# A nanobody against muconolactone delta-isomerase

The starting design is a 119-residue nanobody whose three CDR loops sit mainly against loops and a strand of muconolactone delta-isomerase from Mycobacteriaceae. All structures and binding outcomes described here are computed predictions, not measurements.

Target: MSSIGFVVPVPAGKEQADREWMSALDGEKRAEYLTEWKKAGFKHHTVWQQQTPNGTVDIVYLEADDIPTAMQAVTSSDSPFHQWFRERVRDVHDLDLTQQNPPTPTLLHDASF

Starting nanobody: QVQLQESGGGLVQAGGSLRLSCAASGSTFESLYMGWYRQAPGKLRELVAAIGRFGSTVYADSVKGRFTISRDNAKNTVYLQMNSLKAEDTAVYYCNAARRSFYDYDSYWGQGTQVTVSS

A model of the two together, with the target as the first chain:
């Protein structure tokens, strides 16, 4: 099991749109999301929106057995759900996931209790 | 580095129109999230409108239907067309450019241009 966490900017004025499309993953898109992300190998997906003095960000946490492989579905799959997901990222975050990958942060500490 | 130069501000009668321009230099313009903010005396700076690299736009509720943001990547310029101007639109208008990626959070501001709406 591998995990990553990273930060994604939320452009000014997109904060509400960001909350709405995240909400759609638990609503109208839930069935497709669970099917496609399970197929891609994801085990856990968490997103927090945080306001900071320098702007709003999303904090993203992902788990999968093979993160690079799972992410390849998000960036490259032709499924209608992954196409919709990339379009949401373009509209909300002003990012193109076919050309821009999340960072691979350095893990400093990991403990379970 | 990005340098921003606003123009097009001035004095205008209520109900009139102005078009603000912001020319960007020093970076690849088409990679920037562009916006207009305004600040009236004694108030906080507020977002007026913004436009993304892929054409997505946002507007403050107070200006929806009256203002239109657009960009011309060939001229490295963002525009704010302001129609049906009201006294409450009086403010200094600032151009903002943001490089938004997983690695960059940099933001750049112009010097501002005054818009004054008289009755």

Numbering runs sequentially along each chain and follows no antibody scheme. The binder's CDR1 lies against target P11, A12 and D94, CDR2 spans target G13, K14 and the stretch around D94, and CDR3 covers target F6 to P9 and the loop around P102. Every substitution is in the binder, and each mutant is compared with the parent sequence, the best design up to that point.

## The CDR3 flank

D106K reverses the charge of a residue with no steady target contact. Predicted affinity is essentially unchanged, and the parent sequence stays. The lysine also finds no partner, which probably explains why the charge matters little, although binder V58 loses its contact with target K14.

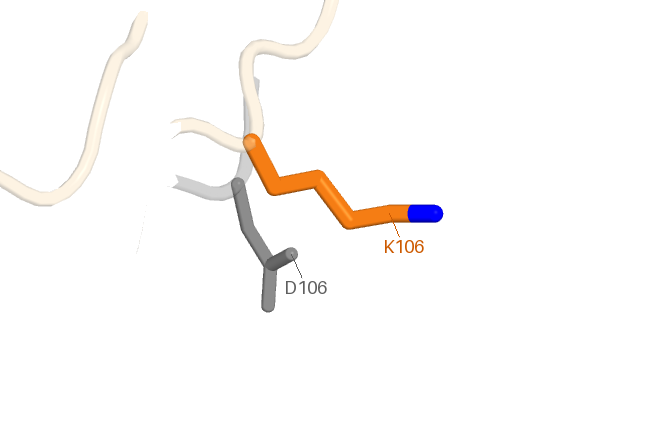
D106K, with no target residue near enough to draw; close-ups show old side chains in gray, new ones in orange and target residues in blue. These views use one predicted model apiece and draw its polar contacts as dashes; the text follows the consensus of the predictions, so the two can differ.

## Around target D94 and the F6–P9 strand

Y33L, G52F and R53S come together. Y33 rests on target P11 and D94 and hydrogen-bonds to the A12 backbone, G52 grazes D94, and R53 hydrogen-bonds to target D94 and Q100. Predicted affinity falls sharply, and no reliable binding pose emerges. Lost hydrogen bonds or crowding by the new phenylalanine could be responsible.

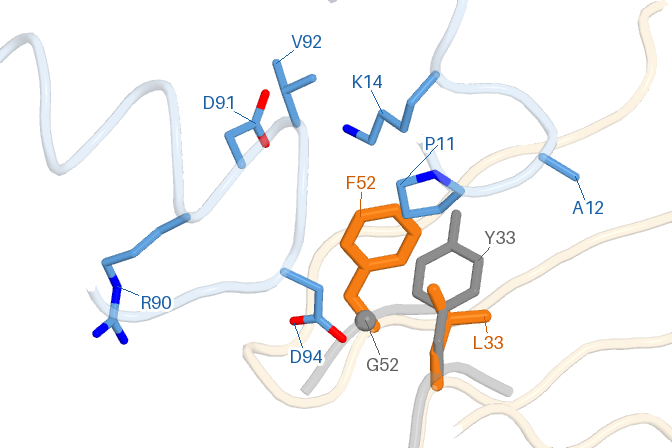
Y33L and G52F with target P11, A12, K14 and D94.

The next mutant combines G52S, R100D and F102S. G52 lightly touches target D94, and R100 brushes P9, D94, L95 and Q100 of the target. F102 nestles among target F6, V8, L95, L97 and Q100 to P103. The mutant scores far below the parent sequence, with its placement uncertain. Serine would fill little of that largely nonpolar patch, and aspartate might repel target D94.

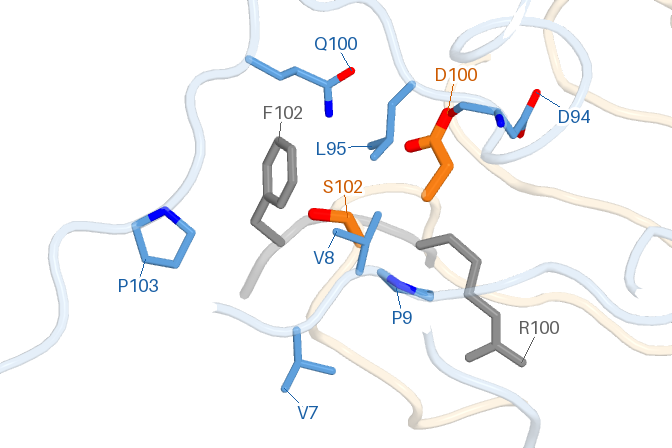
F102S and R100D laid onto the parent's pose, with target V8, P9, D94, L95 and P103.

G52A adds a methyl group beside target D94, while S56R replaces a serine that hydrogen-bonds to target K14 and D91. The pair is predicted to impair binding severely and yields no dependable pose. Arginine may be too long, or unwelcome beside K14, and even alanine might crowd position 52.

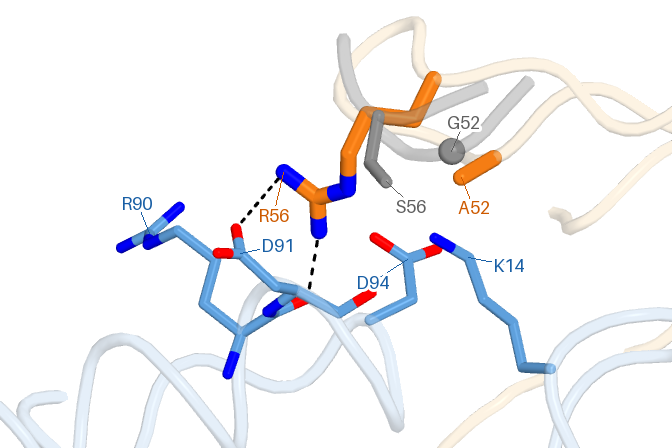
S56R and G52A with target K14, R90, D91 and D94.

Y33V and F102L shrink two aromatics, the first lying on target P11 and D94, the second on the patch around target V8 and L95. Predicted affinity drops steeply, leaving the pose unresolved. Valine cannot supply tyrosine's side-chain hydrogen bond, a possible cause, but this mutant does not separate the two changes.

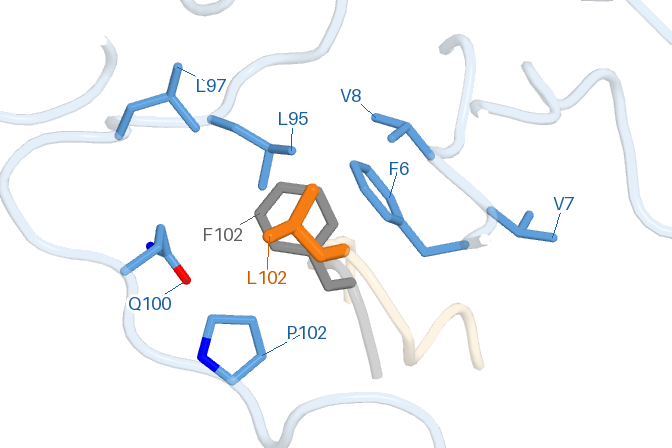
F102L with target F6, V8, L95, L97 and P102.

G52R, V58D and Y103A alter the glycine beside target D94, a valine resting on target G13 and K14, and a tyrosine against target P103. This mutant scores far below the parent sequence and cannot be placed with confidence. Two new charges enter close quarters while an aromatic contact is removed, and any of these could be costly.

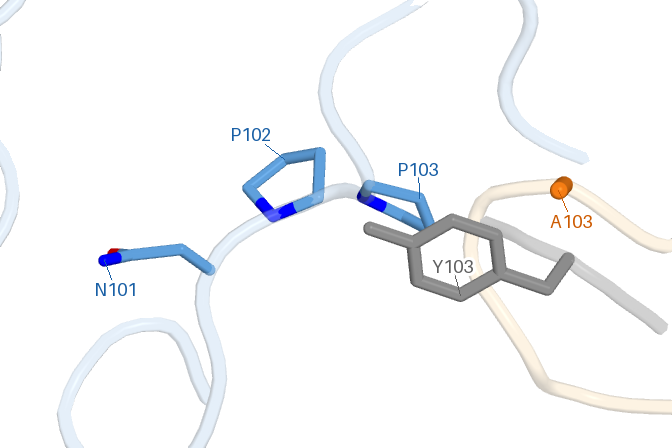
Y103A with target N101, P102 and P103.

Y33N and F102P again replace the rings by target P11 and V8, now with D104N at a position lacking steady contact. Predicted affinity falls heavily, and the model settles on no trustworthy pose. Besides the loss of both rings, proline restricts the backbone and might reshape CDR3.

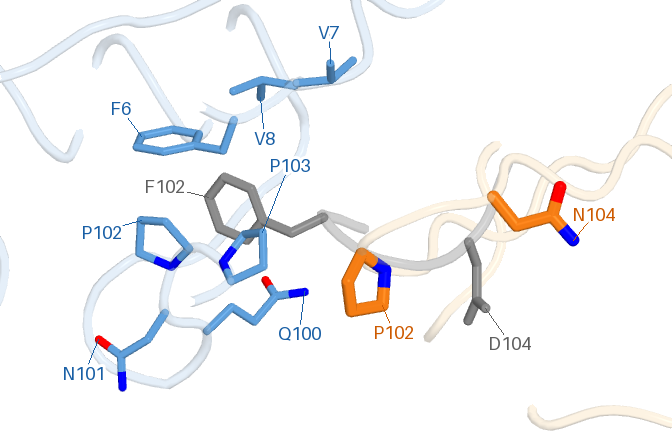
F102P and D104N laid onto the parent's pose, with target F6, V8, P102 and P103.

## The G13–K14 loop of the target

V58L alone lengthens the side chain lying on target G13 and K14. It is predicted to impair binding greatly, with no reliable pose. Here the effect belongs to one substitution. Valine branches close to the backbone and leucine reaches farther, so the space against this loop may suit only a compact shape.

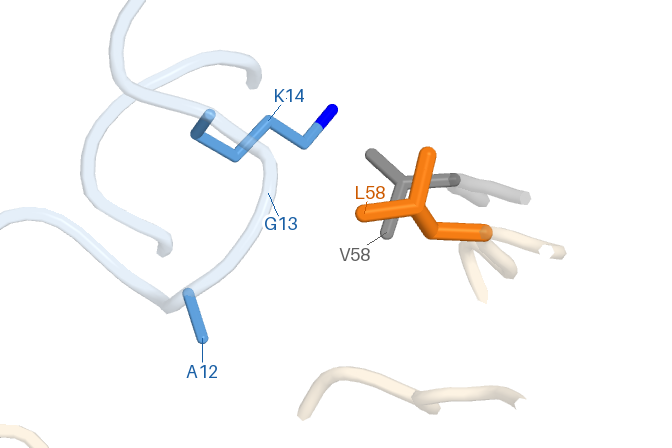
V58L with target A12, G13 and K14.

V58L returns with Y105D, which replaces a ring touching target V7 and P9. The mutant scores far below the parent sequence, its pose again in doubt. Since V58L suffices for such a loss, little can be inferred about the aspartate.

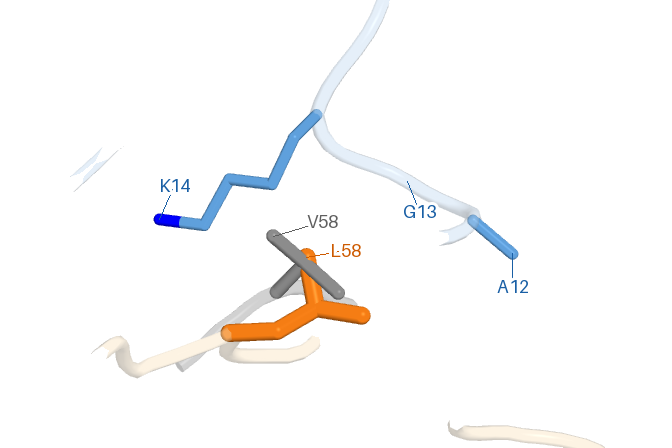
V58L in the double mutant, beside target A12, G13 and K14.

## CDR2 and CDR3 along the target's R90–P103 stretch

F54L, F102L and Y103K remove the rings that contact, respectively, target R90, D94 and L95, the patch around target V8, and target P103. Predicted affinity falls a long way, and no convincing pose remains. Giving up so much flat packing surface at once may be the cause.

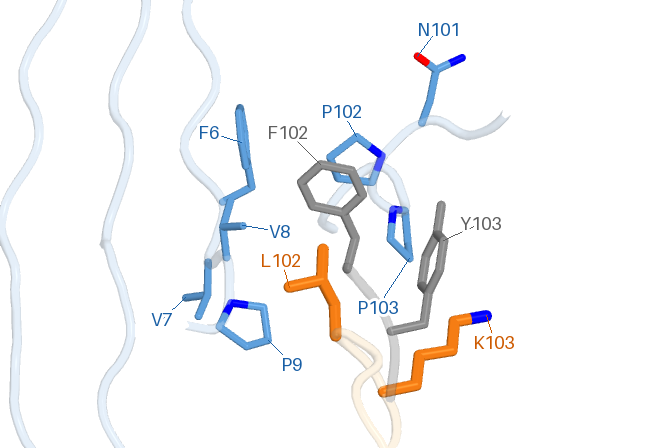
F102L and Y103K with target F6, V7, V8, P102 and P103.

R53L replaces the arginine bonded to target D94 and Q100, and Y103I the tyrosine on target P103. The mutant scores below the parent sequence. Isoleucine still touches P103, and leucine keeps both packing and a main-chain hydrogen bond with D94. The bonds to the target's D94 backbone and Q100 disappear, suggesting that arginine's polar tip contributes, though Y103I may share the cost.

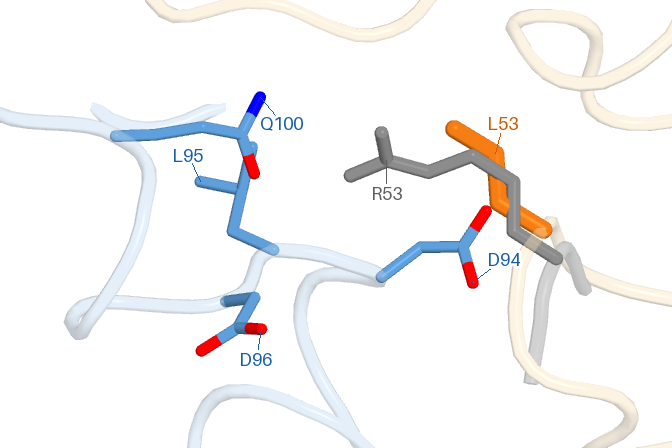
R53L with target D94, L95, D96 and Q100.

L32Y changes a CDR1 residue without steady contact, and F102L the ring in the patch around target V8 and L95. Predicted affinity rises, and this mutant becomes the parent sequence.

Y32 makes no steady contact either, while binder L102 touches only target V7 and P103. Elsewhere, binder T57 gains a backbone hydrogen bond to target K14, binder R100 reaches target N54 and G55, and binder Y105 leaves target P9. The interface appears to resettle, and neither substitution can be credited alone. Leucine is evidently acceptable at 102, which casts suspicion on its companions in the earlier mutants.

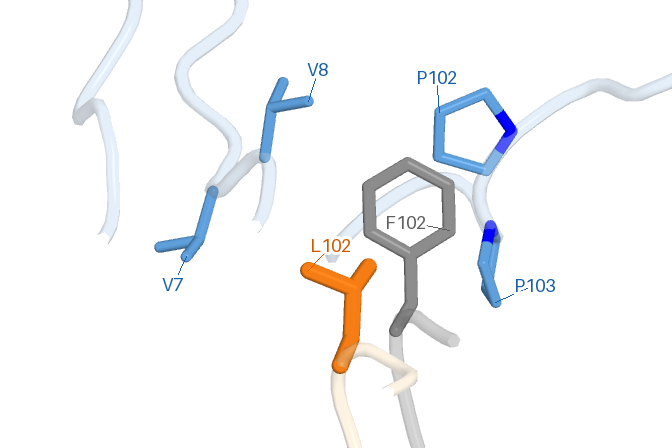
F102L with target V7, V8, P102 and P103, the old binder laid onto the new pose.

## Position 100 and the surrounding loops

R100I replaces an arginine that now touches target P9 and G55 and hydrogen-bonds to the backbone of target N54 and T56. It is predicted to improve binding and is carried forward.

Isoleucine lies against target P9, P11 and L95, a nonpolar cluster that plausibly suits a branched hydrocarbon better than a charged chain. Binder L102 trades target P103 for V8 and P102 and gains a backbone hydrogen bond to target Q100. Meanwhile, binder R53 loses its bond to that glutamine, and binder T57 its bond to target K14.

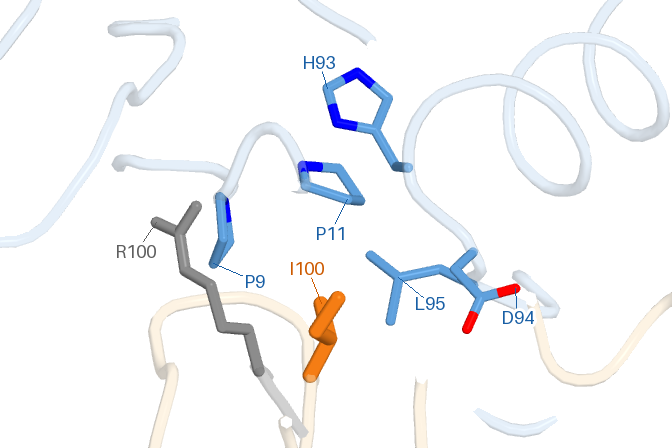
R100I with target P9, P11 and L95, the old binder laid onto the new pose.

R53L, F54W and V58I change the CDR2 residues on target D94, on target R90 and D94 to D96, and on target G13 and K14, respectively. Predicted affinity drops markedly, with no secure pose. Loss of arginine's polar tip and added bulk at 54 and 58 are all candidate causes.

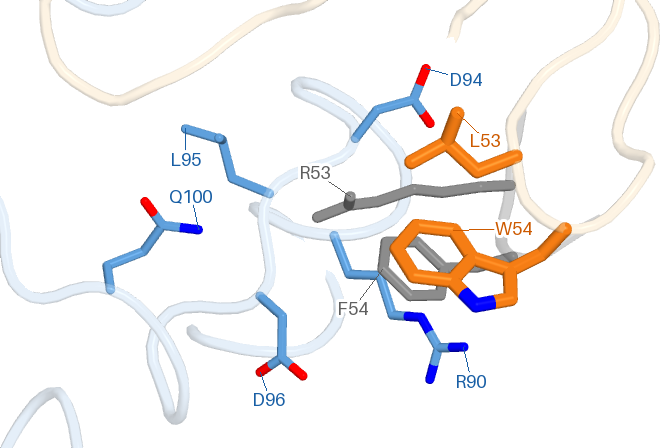
F54W and R53L with target R90, D94, L95, D96 and Q100.

F54K puts lysine in place of the ring by target R90 and L95. It accompanies Y103I, whose tyrosine now contacts target F6, P102 and P105 and forms a backbone hydrogen bond with V7. The mutant scores far below the parent sequence, and its placement is unreliable. Lysine might repel target R90, and isoleucine may cover the prolines less well.

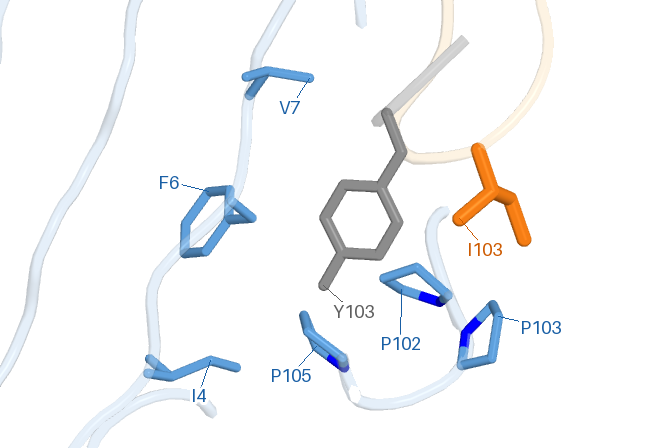
Y103I laid onto the parent's pose, with target F6, V7, P102 and P105.

F29L and R99E alter residues without steady contacts, and Y105M replaces a tyrosine that is back against target P9. Predicted affinity rises, and all three are kept. Methionine preserves the P9 contact, while L29 and E99 make no lasting ones, so the contacts do not explain the gain.

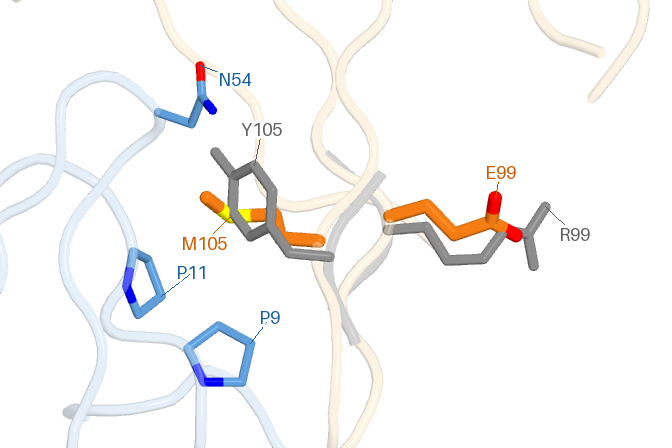
Y105M and R99E with target P9, P11 and N54.

## The complete interface

The best design carries F29L, L32Y, R99E, R100I, F102L and Y105M. It scores far above the starting design in predicted binding, and its interface is modelled with confidence.

Final nanobody: QVQLQESGGGLVQAGGSLRLSCAASGSTLESYYMGWYRQAPGKLRELVAAIGRFGSTVYADSVKGRFTISRDNAKNTVYLQMNSLKAEDTAVYYCNAAEISLYDMDSYWGQGTQVTVSS

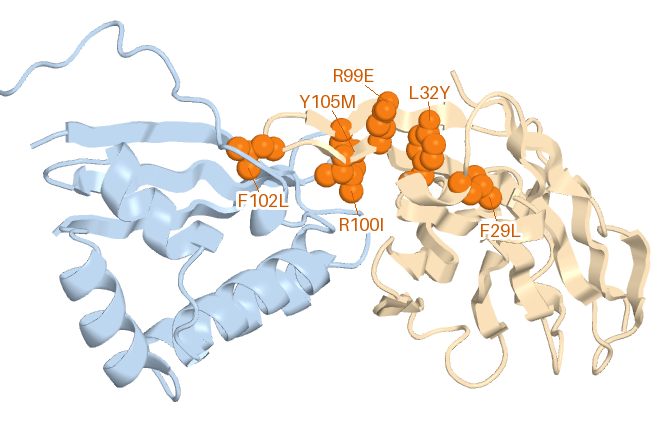
The final complex, with the target in pale blue, the binder in pale orange and side chains that differ from the start as orange spheres.

The predictions favor nonpolar CDR3 side chains on the target's strand and prolines. The best-supported choice is isoleucine at binder position 100, against target P9, P11 and L95. Binder L102 covers target V8 and P102, Y103 meets target F6, and M105 lies on target P9.

Around target D94, they favor keeping the binder's aromatic Y33 and F54 and its positive R53, which forms a salt bridge with D94 in the final model. Along target A12 to K14, the binder retains nonpolar L47, a small hydrogen-bonding S56 and a compact V58.

The clearest substitution to avoid is V58L. Every mutant altering binder Y33, G52, R53, F54, S56 or Y103 also loses predicted affinity, but each carries other changes, so the case for keeping those residues is less direct.